Student: The target is an LXG domain-containing protein from Secundilactobacillus, possibly just one domain of it: MKPNNMASYLPVLTQIIENTDKTGGEMNADFEQLRQAIDQDQVAGLGTETLTTIKATFQKGTDTYTQNLNQLQQASVPVRILGKHKQLVSAYRNYAEACQAMVNAIDPEQQTVDVEAFDTSEHEQENMMEKVTNAAQRIMATVM

The starting minibinder is: MKSEEDKELEETFERLFSYILRLRREKPLSPFEFATRVSSLLKLYFAVRKMRKEIEEGEKRFD

Tutor: All the structures and binding effects we discuss are computed predictions, not measurements.

Student: What happens with S30→W in the binder's loop, plus L42→H and K43→E in its second helix?

Tutor: The variant is a far poorer predicted binder, with no reliable placement on the target. Originally, S30 hydrogen-bonds to target N28, L42 rests against target I17, T133, A136, Q137 and M140, and K43 forms a salt bridge with target D21. Histidine may be too polar for that patch, and glutamate may repel D21, but their effects can't be separated.

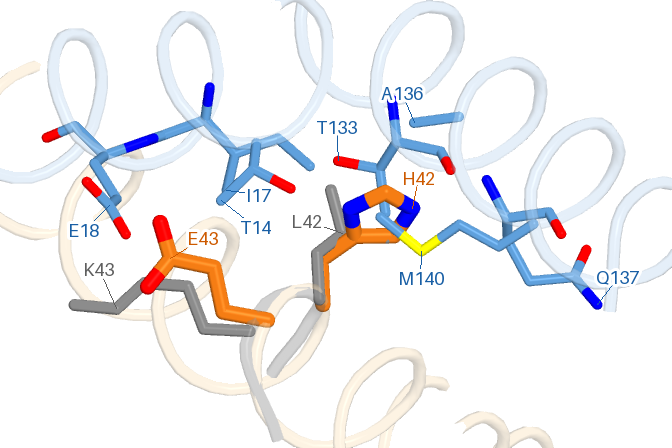
L42→H and K43→E overlaid on the earlier pose near target I17, E18 and M140, with old side chains gray, new ones orange and target residues blue. Dashes in these pictures mark polar contacts in a single prediction; some don't hold up in repeat predictions, and the text doesn't count them.

Student: How about E14→K in the first helix, with F34→P and T36→F in the second?

Tutor: The calculation strongly disfavors them and settles on no pose. Binder E14 has no steady contact, but F34 lies against target E126, M129 and E130, and T36 hydrogen-bonds to the backbone of target D21 and G25. Proline probably strains the helix, and phenylalanine cannot make threonine's bonds.

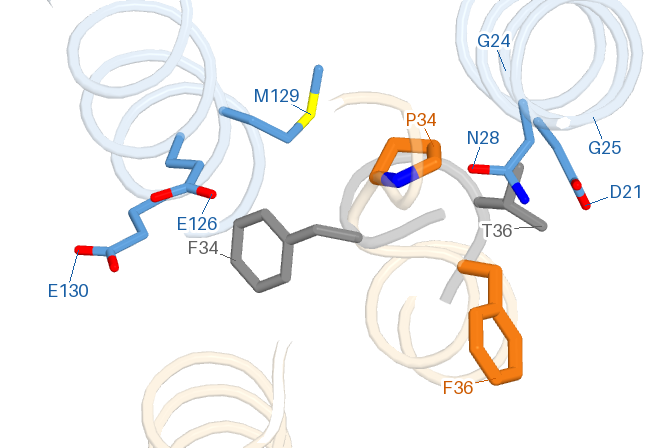
F34→P and T36→F overlaid on the earlier pose near target D21, G25 and M129.

Student: And E8→K and L21→I in the first helix, with A35→V in the second?

Tutor: That comes out far behind in the prediction. Binder position 8 stays clear of the target, and 21 still touches target E130. A35 touches only target M129, while valine also reaches T20 and Y95, and binder T36 loses its bond to target D21. The extra bulk may push the helix off its seat.

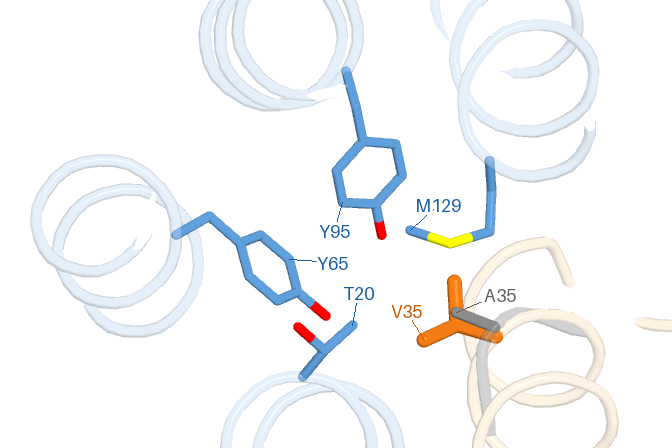
A35→V beside target T20, Y95 and M129.

Student: What about L29→P and S30→T in the loop, together with A35→L?

Tutor: This variant is much less likely to bind, by the model, and its position is uncertain. Binder L29 only grazes target E126, whereas S30 bonds to target N28 and A35 sits against target M129. Leucine could crowd that spot, or the loop swaps could distort the turn.

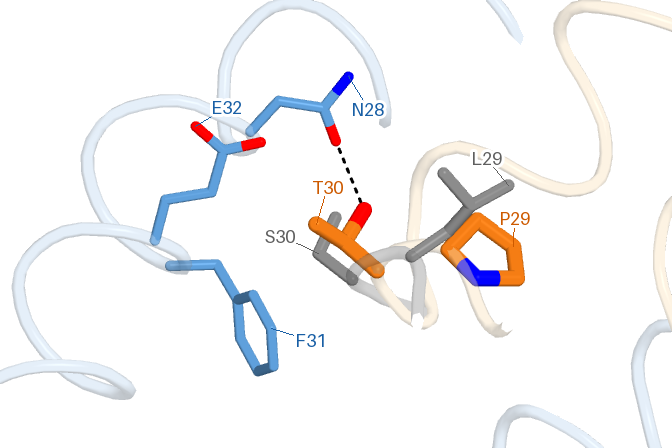
S30→T and L29→P near target N28, F31 and E32.

Student: Suppose we make P31→I, K43→L and M51→I, all in the second helix.

Tutor: The modelled interaction gets stronger, making this the best design so far. Binder I31 keeps proline's contacts with target F31, E122 and Q125 and adds E126, while binder R24 gains a salt bridge to target E122. L43 still touches target I17 and E18 but gives up the bridge to D21. Position 51 has no steady contact either way. Fuller packing at 31 is a plausible cause, though it isn't isolated. All three swaps carry forward.

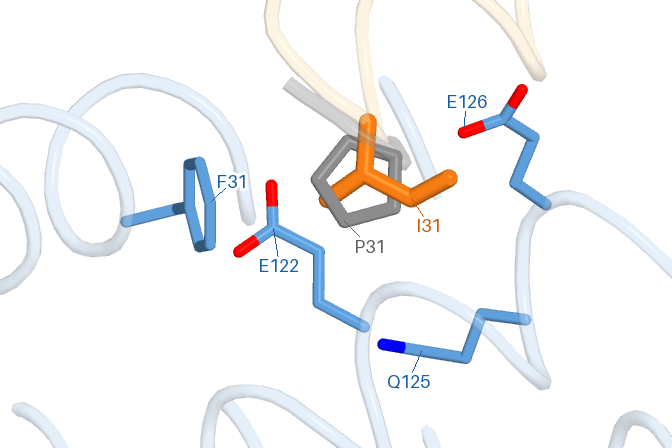
P31→I against target F31, E122, Q125 and E126.

Student: From there, what do S30→Q, and R49→K and K53→R farther along the second helix, do?

Tutor: Predicted binding is much weaker, with no dependable pose. Binder S30 bonds to target N28, while R49 and K53 bond to the backbone of target M144 and V143, respectively. The positive charges are preserved, so side-chain length and shape may matter here or in the loop.

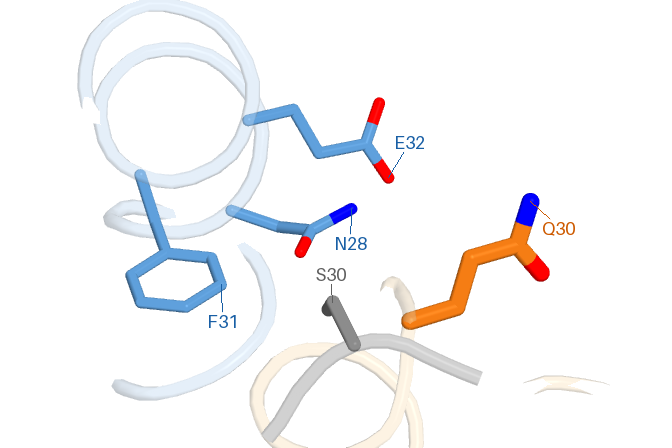
S30→Q overlaid on the earlier pose near target N28, F31 and E32.

Student: What if we take E10→Y in the first helix, with E33→Y and S40→P in the second?

Tutor: The variant falls far behind in the prediction and cannot be placed reliably. Binder E10 hydrogen-bonds to target Q137, and S40 to target D21. Replacing binder E33 removes a like charge near target E32, but a mid-helix proline and disrupted hydrogen bonds could outweigh any relief.

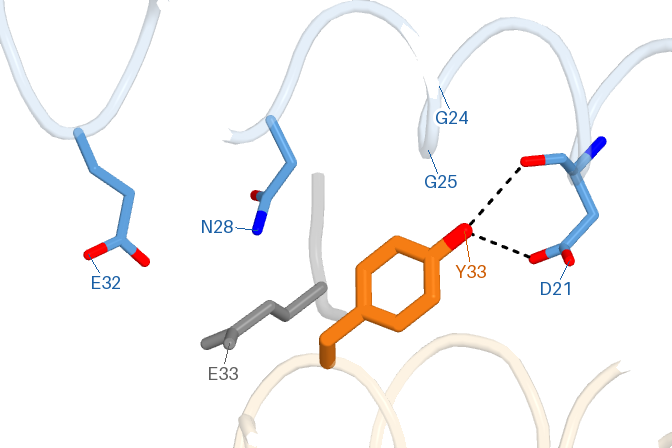
E33→Y near target G25, N28 and E32.

Student: And A35→P, V38→L and Y45→F along the second helix?

Tutor: They are heavily disfavored by the calculation, and the binder shifts. P35 touches target T20 and D21 as well as M129, and position 38 leaves M129 for target I17 and T133. Without its hydroxyl, residue 45 loses the bond to target Q137 and lies toward L10, V143 and M144. The first helix also loses contacts with target E130, so the new packing seems to come at the old arrangement's expense.

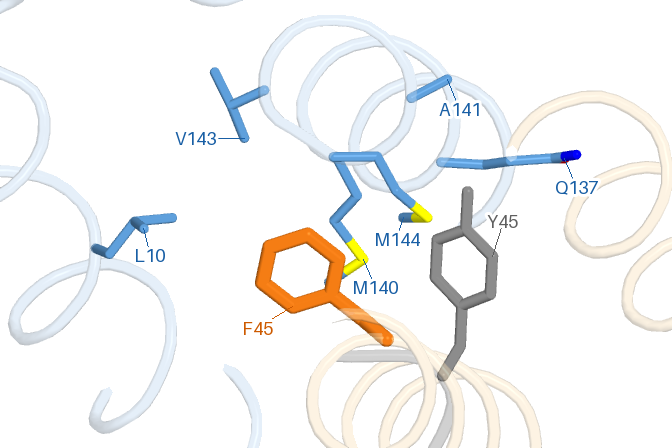
Y45→F near target Q137, M140 and M144.

Student: How do I31→L, F32→E and R49→L fare?

Tutor: They give a much poorer predicted binder, with no clear pose. Binder I31 and F32 both touch target F31, and F32 also nestles among target G24, M27, N28 and M102. A charge in that largely nonpolar pocket is probably costly. Leucine at 49 also cannot supply arginine's bond to the target backbone.

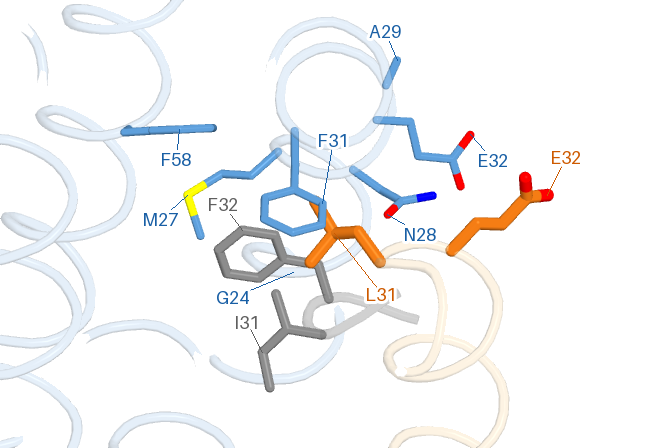
F32→E and I31→L overlaid on the earlier pose near target G24, M27 and F31.

Student: What about E33→L, S40→L and Y45→F?

Tutor: Binding becomes far less likely, by the model, and no placement is trustworthy. The binder sheds the hydroxyls that bond S40 to target D21 and Y45 to target Q137. Those polar partners probably gain little from greasy replacements, and removing the charge at 33 doesn't rescue the variant.

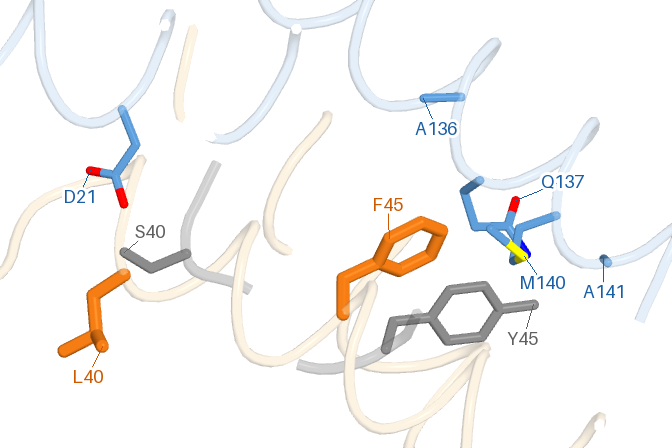
S40→L and Y45→F overlaid on the earlier pose near target D21, Q137 and M140.

Student: And E10→V and E33→F, with F46→Y in the second helix?

Tutor: The modelled interaction gets much weaker, leaving the pose unresolved. Valine cannot reproduce binder E10's bond to target Q137. Binder F46 sits among target L13, T14, I17, A136 and M140, a mostly hydrophobic patch where an added hydroxyl may lack a partner. The contacts don't explain what position 33 contributes.

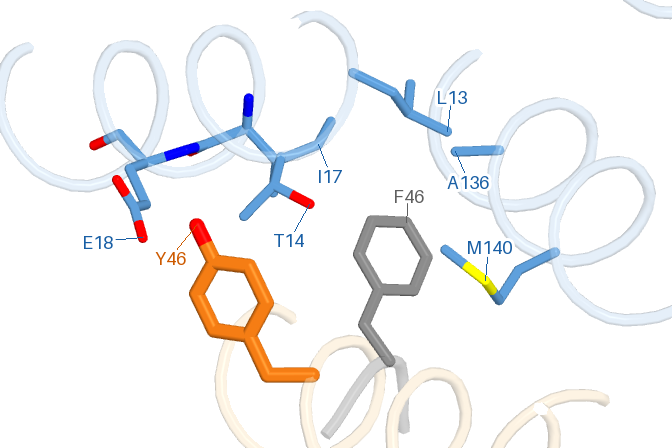
F46→Y overlaid on the earlier pose near target L13, I17 and M140.

Student: What comes of S39→V, Y45→F and R49→L, all in the second helix?

Tutor: That combination lands far behind in the prediction. Binder S39 touches only target D21, and valine adds I17 and M129. However, F45 loses the bond to target Q137, L49 loses the bond to target M144, and binder E10 and T36 lose their hydrogen bonds too. The added packing apparently cannot cover those losses.

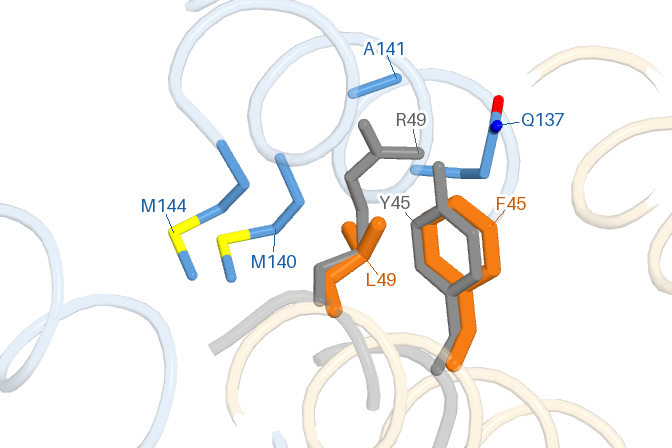
R49→L and Y45→F near target Q137, M140 and M144.

Student: Consider R24→P in the first helix, with R49→F and K50→D in the second.

Tutor: The calculation strongly disfavors this variant and finds no convincing pose. Proline removes binder R24's salt bridges to target E122 and E126 and may disturb the helix. R49 and K50 both lie against target M144, which a rigid ring and a short acid may fit less well.

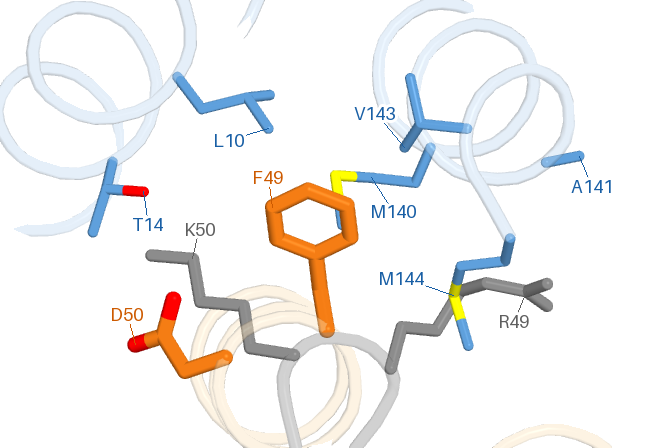
R49→F and K50→D near target M140, A141 and M144.

Student: What about E10→D and T12→A in the first helix, with L43→K?

Tutor: Predicted binding is about unchanged, so the best design so far stays. The shorter binder D10 only brushes target Q137 and A141, losing the hydrogen bond, and position 12 has no steady contact. K43 forms salt bridges with target E18 and D21. These effects may cancel, or both positions may be tolerant.

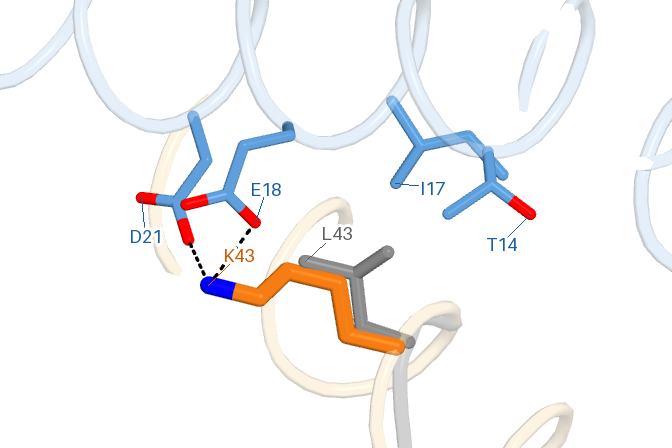
L43→K beside target I17, E18 and D21.

Student: And K27→R at the end of the first helix, with S39→L and S40→K?

Tutor: This is a better predicted binder and becomes the best design so far, with all three swaps kept. Binder position 27 has no steady contact. L39 reaches beyond target D21 to I17, T20 and M129, while K40 replaces serine's hydrogen bond with a salt bridge to D21. Binder T36 loses its bonds to the target backbone, but filling nonpolar space and pairing charges plausibly compensate. Neither swap can take the credit alone.

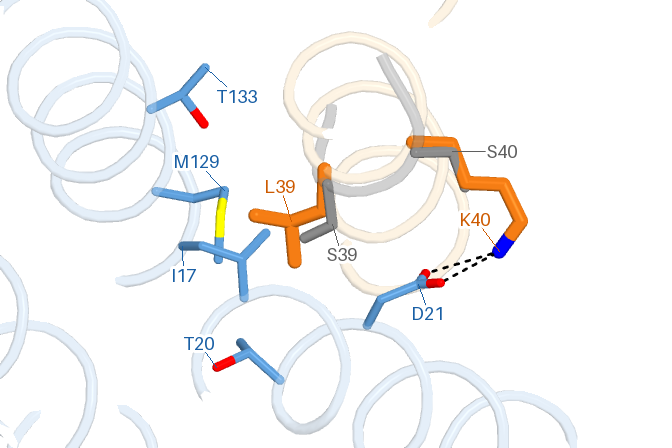
S39→L and S40→K near target I17, T20, D21 and M129.

Student: Building on that, what do V38→N, L42→I and R52→N do in the second helix?

Tutor: They make the modelled interaction far weaker. Binder V38 touches target M129, but the polar asparagine makes no steady contact. L42 spans target I17, T133, A136 and Q137, whereas isoleucine keeps only Q137. Position 52 stays out of the interface, and first-helix contacts fall away too. The middle of the interface seems to need shape as well as hydrophobicity.

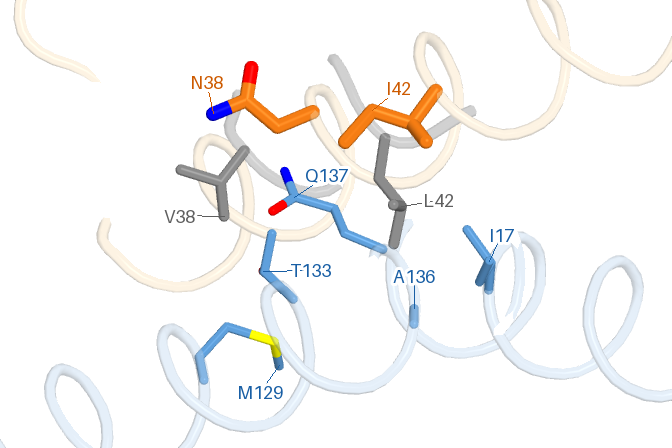
L42→I and V38→N near target I17, M129, T133 and Q137.

Student: How about E10→D and F17→L in the first helix, with F46→L?

Tutor: The variant comes out behind in the prediction, though not drastically. Binder D10 again loses the bond to target Q137. F17 rests on target E130 and T133, but leucine merely skims T133 and N134. Binder L46 keeps target M140 while losing L13, T14 and A136. Since E10→D also appears in a variant with little change, the lost rings are the likelier cause.

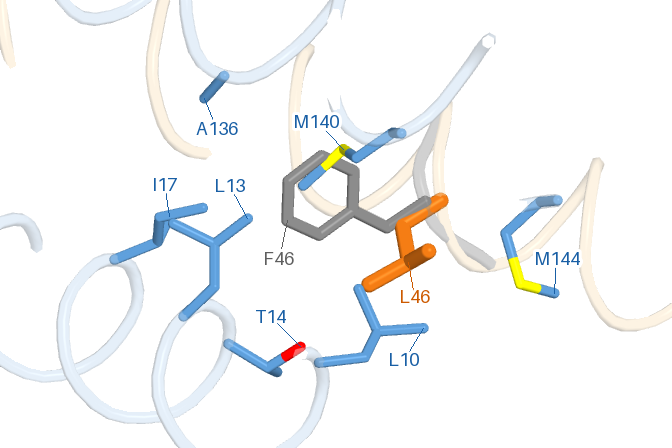
F46→L near target L13, T14, A136 and M140.

Student: Which design is best overall?

Tutor: The one carrying K27→R, P31→I, S39→L, S40→K, K43→L and M51→I. It is a far better predicted binder than the start, with a confidently modelled interface: MKSEEDKELEETFERLFSYILRLRRERPLSIFEFATRVLKLLLLYFAVRKIRKEIEEGEKRFD

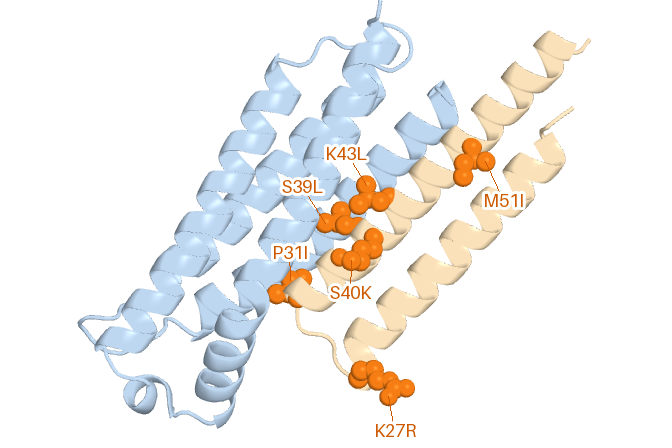
The final complex, with the target pale blue, the binder pale orange and side chains that differ from the start as orange spheres.

Student: So what does this target want from a binder?

Tutor: The predictions favor a well-fitted hydrophobic face on the second helix, though grouped swaps leave individual roles as inferences. Binder I31 and F32 cover the region around target F31. F34, a small A35, V38 and L39 surround target M129, while L42 and F46 fill the stretch toward target L13 and M140. F17 adds a ring from the first helix.

Around that face, the predictions favor positive binder residues opposite target acids: R24 by E122 and E126, and K40 by D21. They also favor keeping binder S30 bonded to target N28, Y45 bonded to target Q137, and R49 against target M144. Position 43 appears to accept leucine or lysine.

They argue against new prolines within the helices, extra bulk at 35, polar or charged residues at 32, 38 and 42, smaller side chains at 17 and 46, and trading the hydrogen bond at 45 for a plain ring.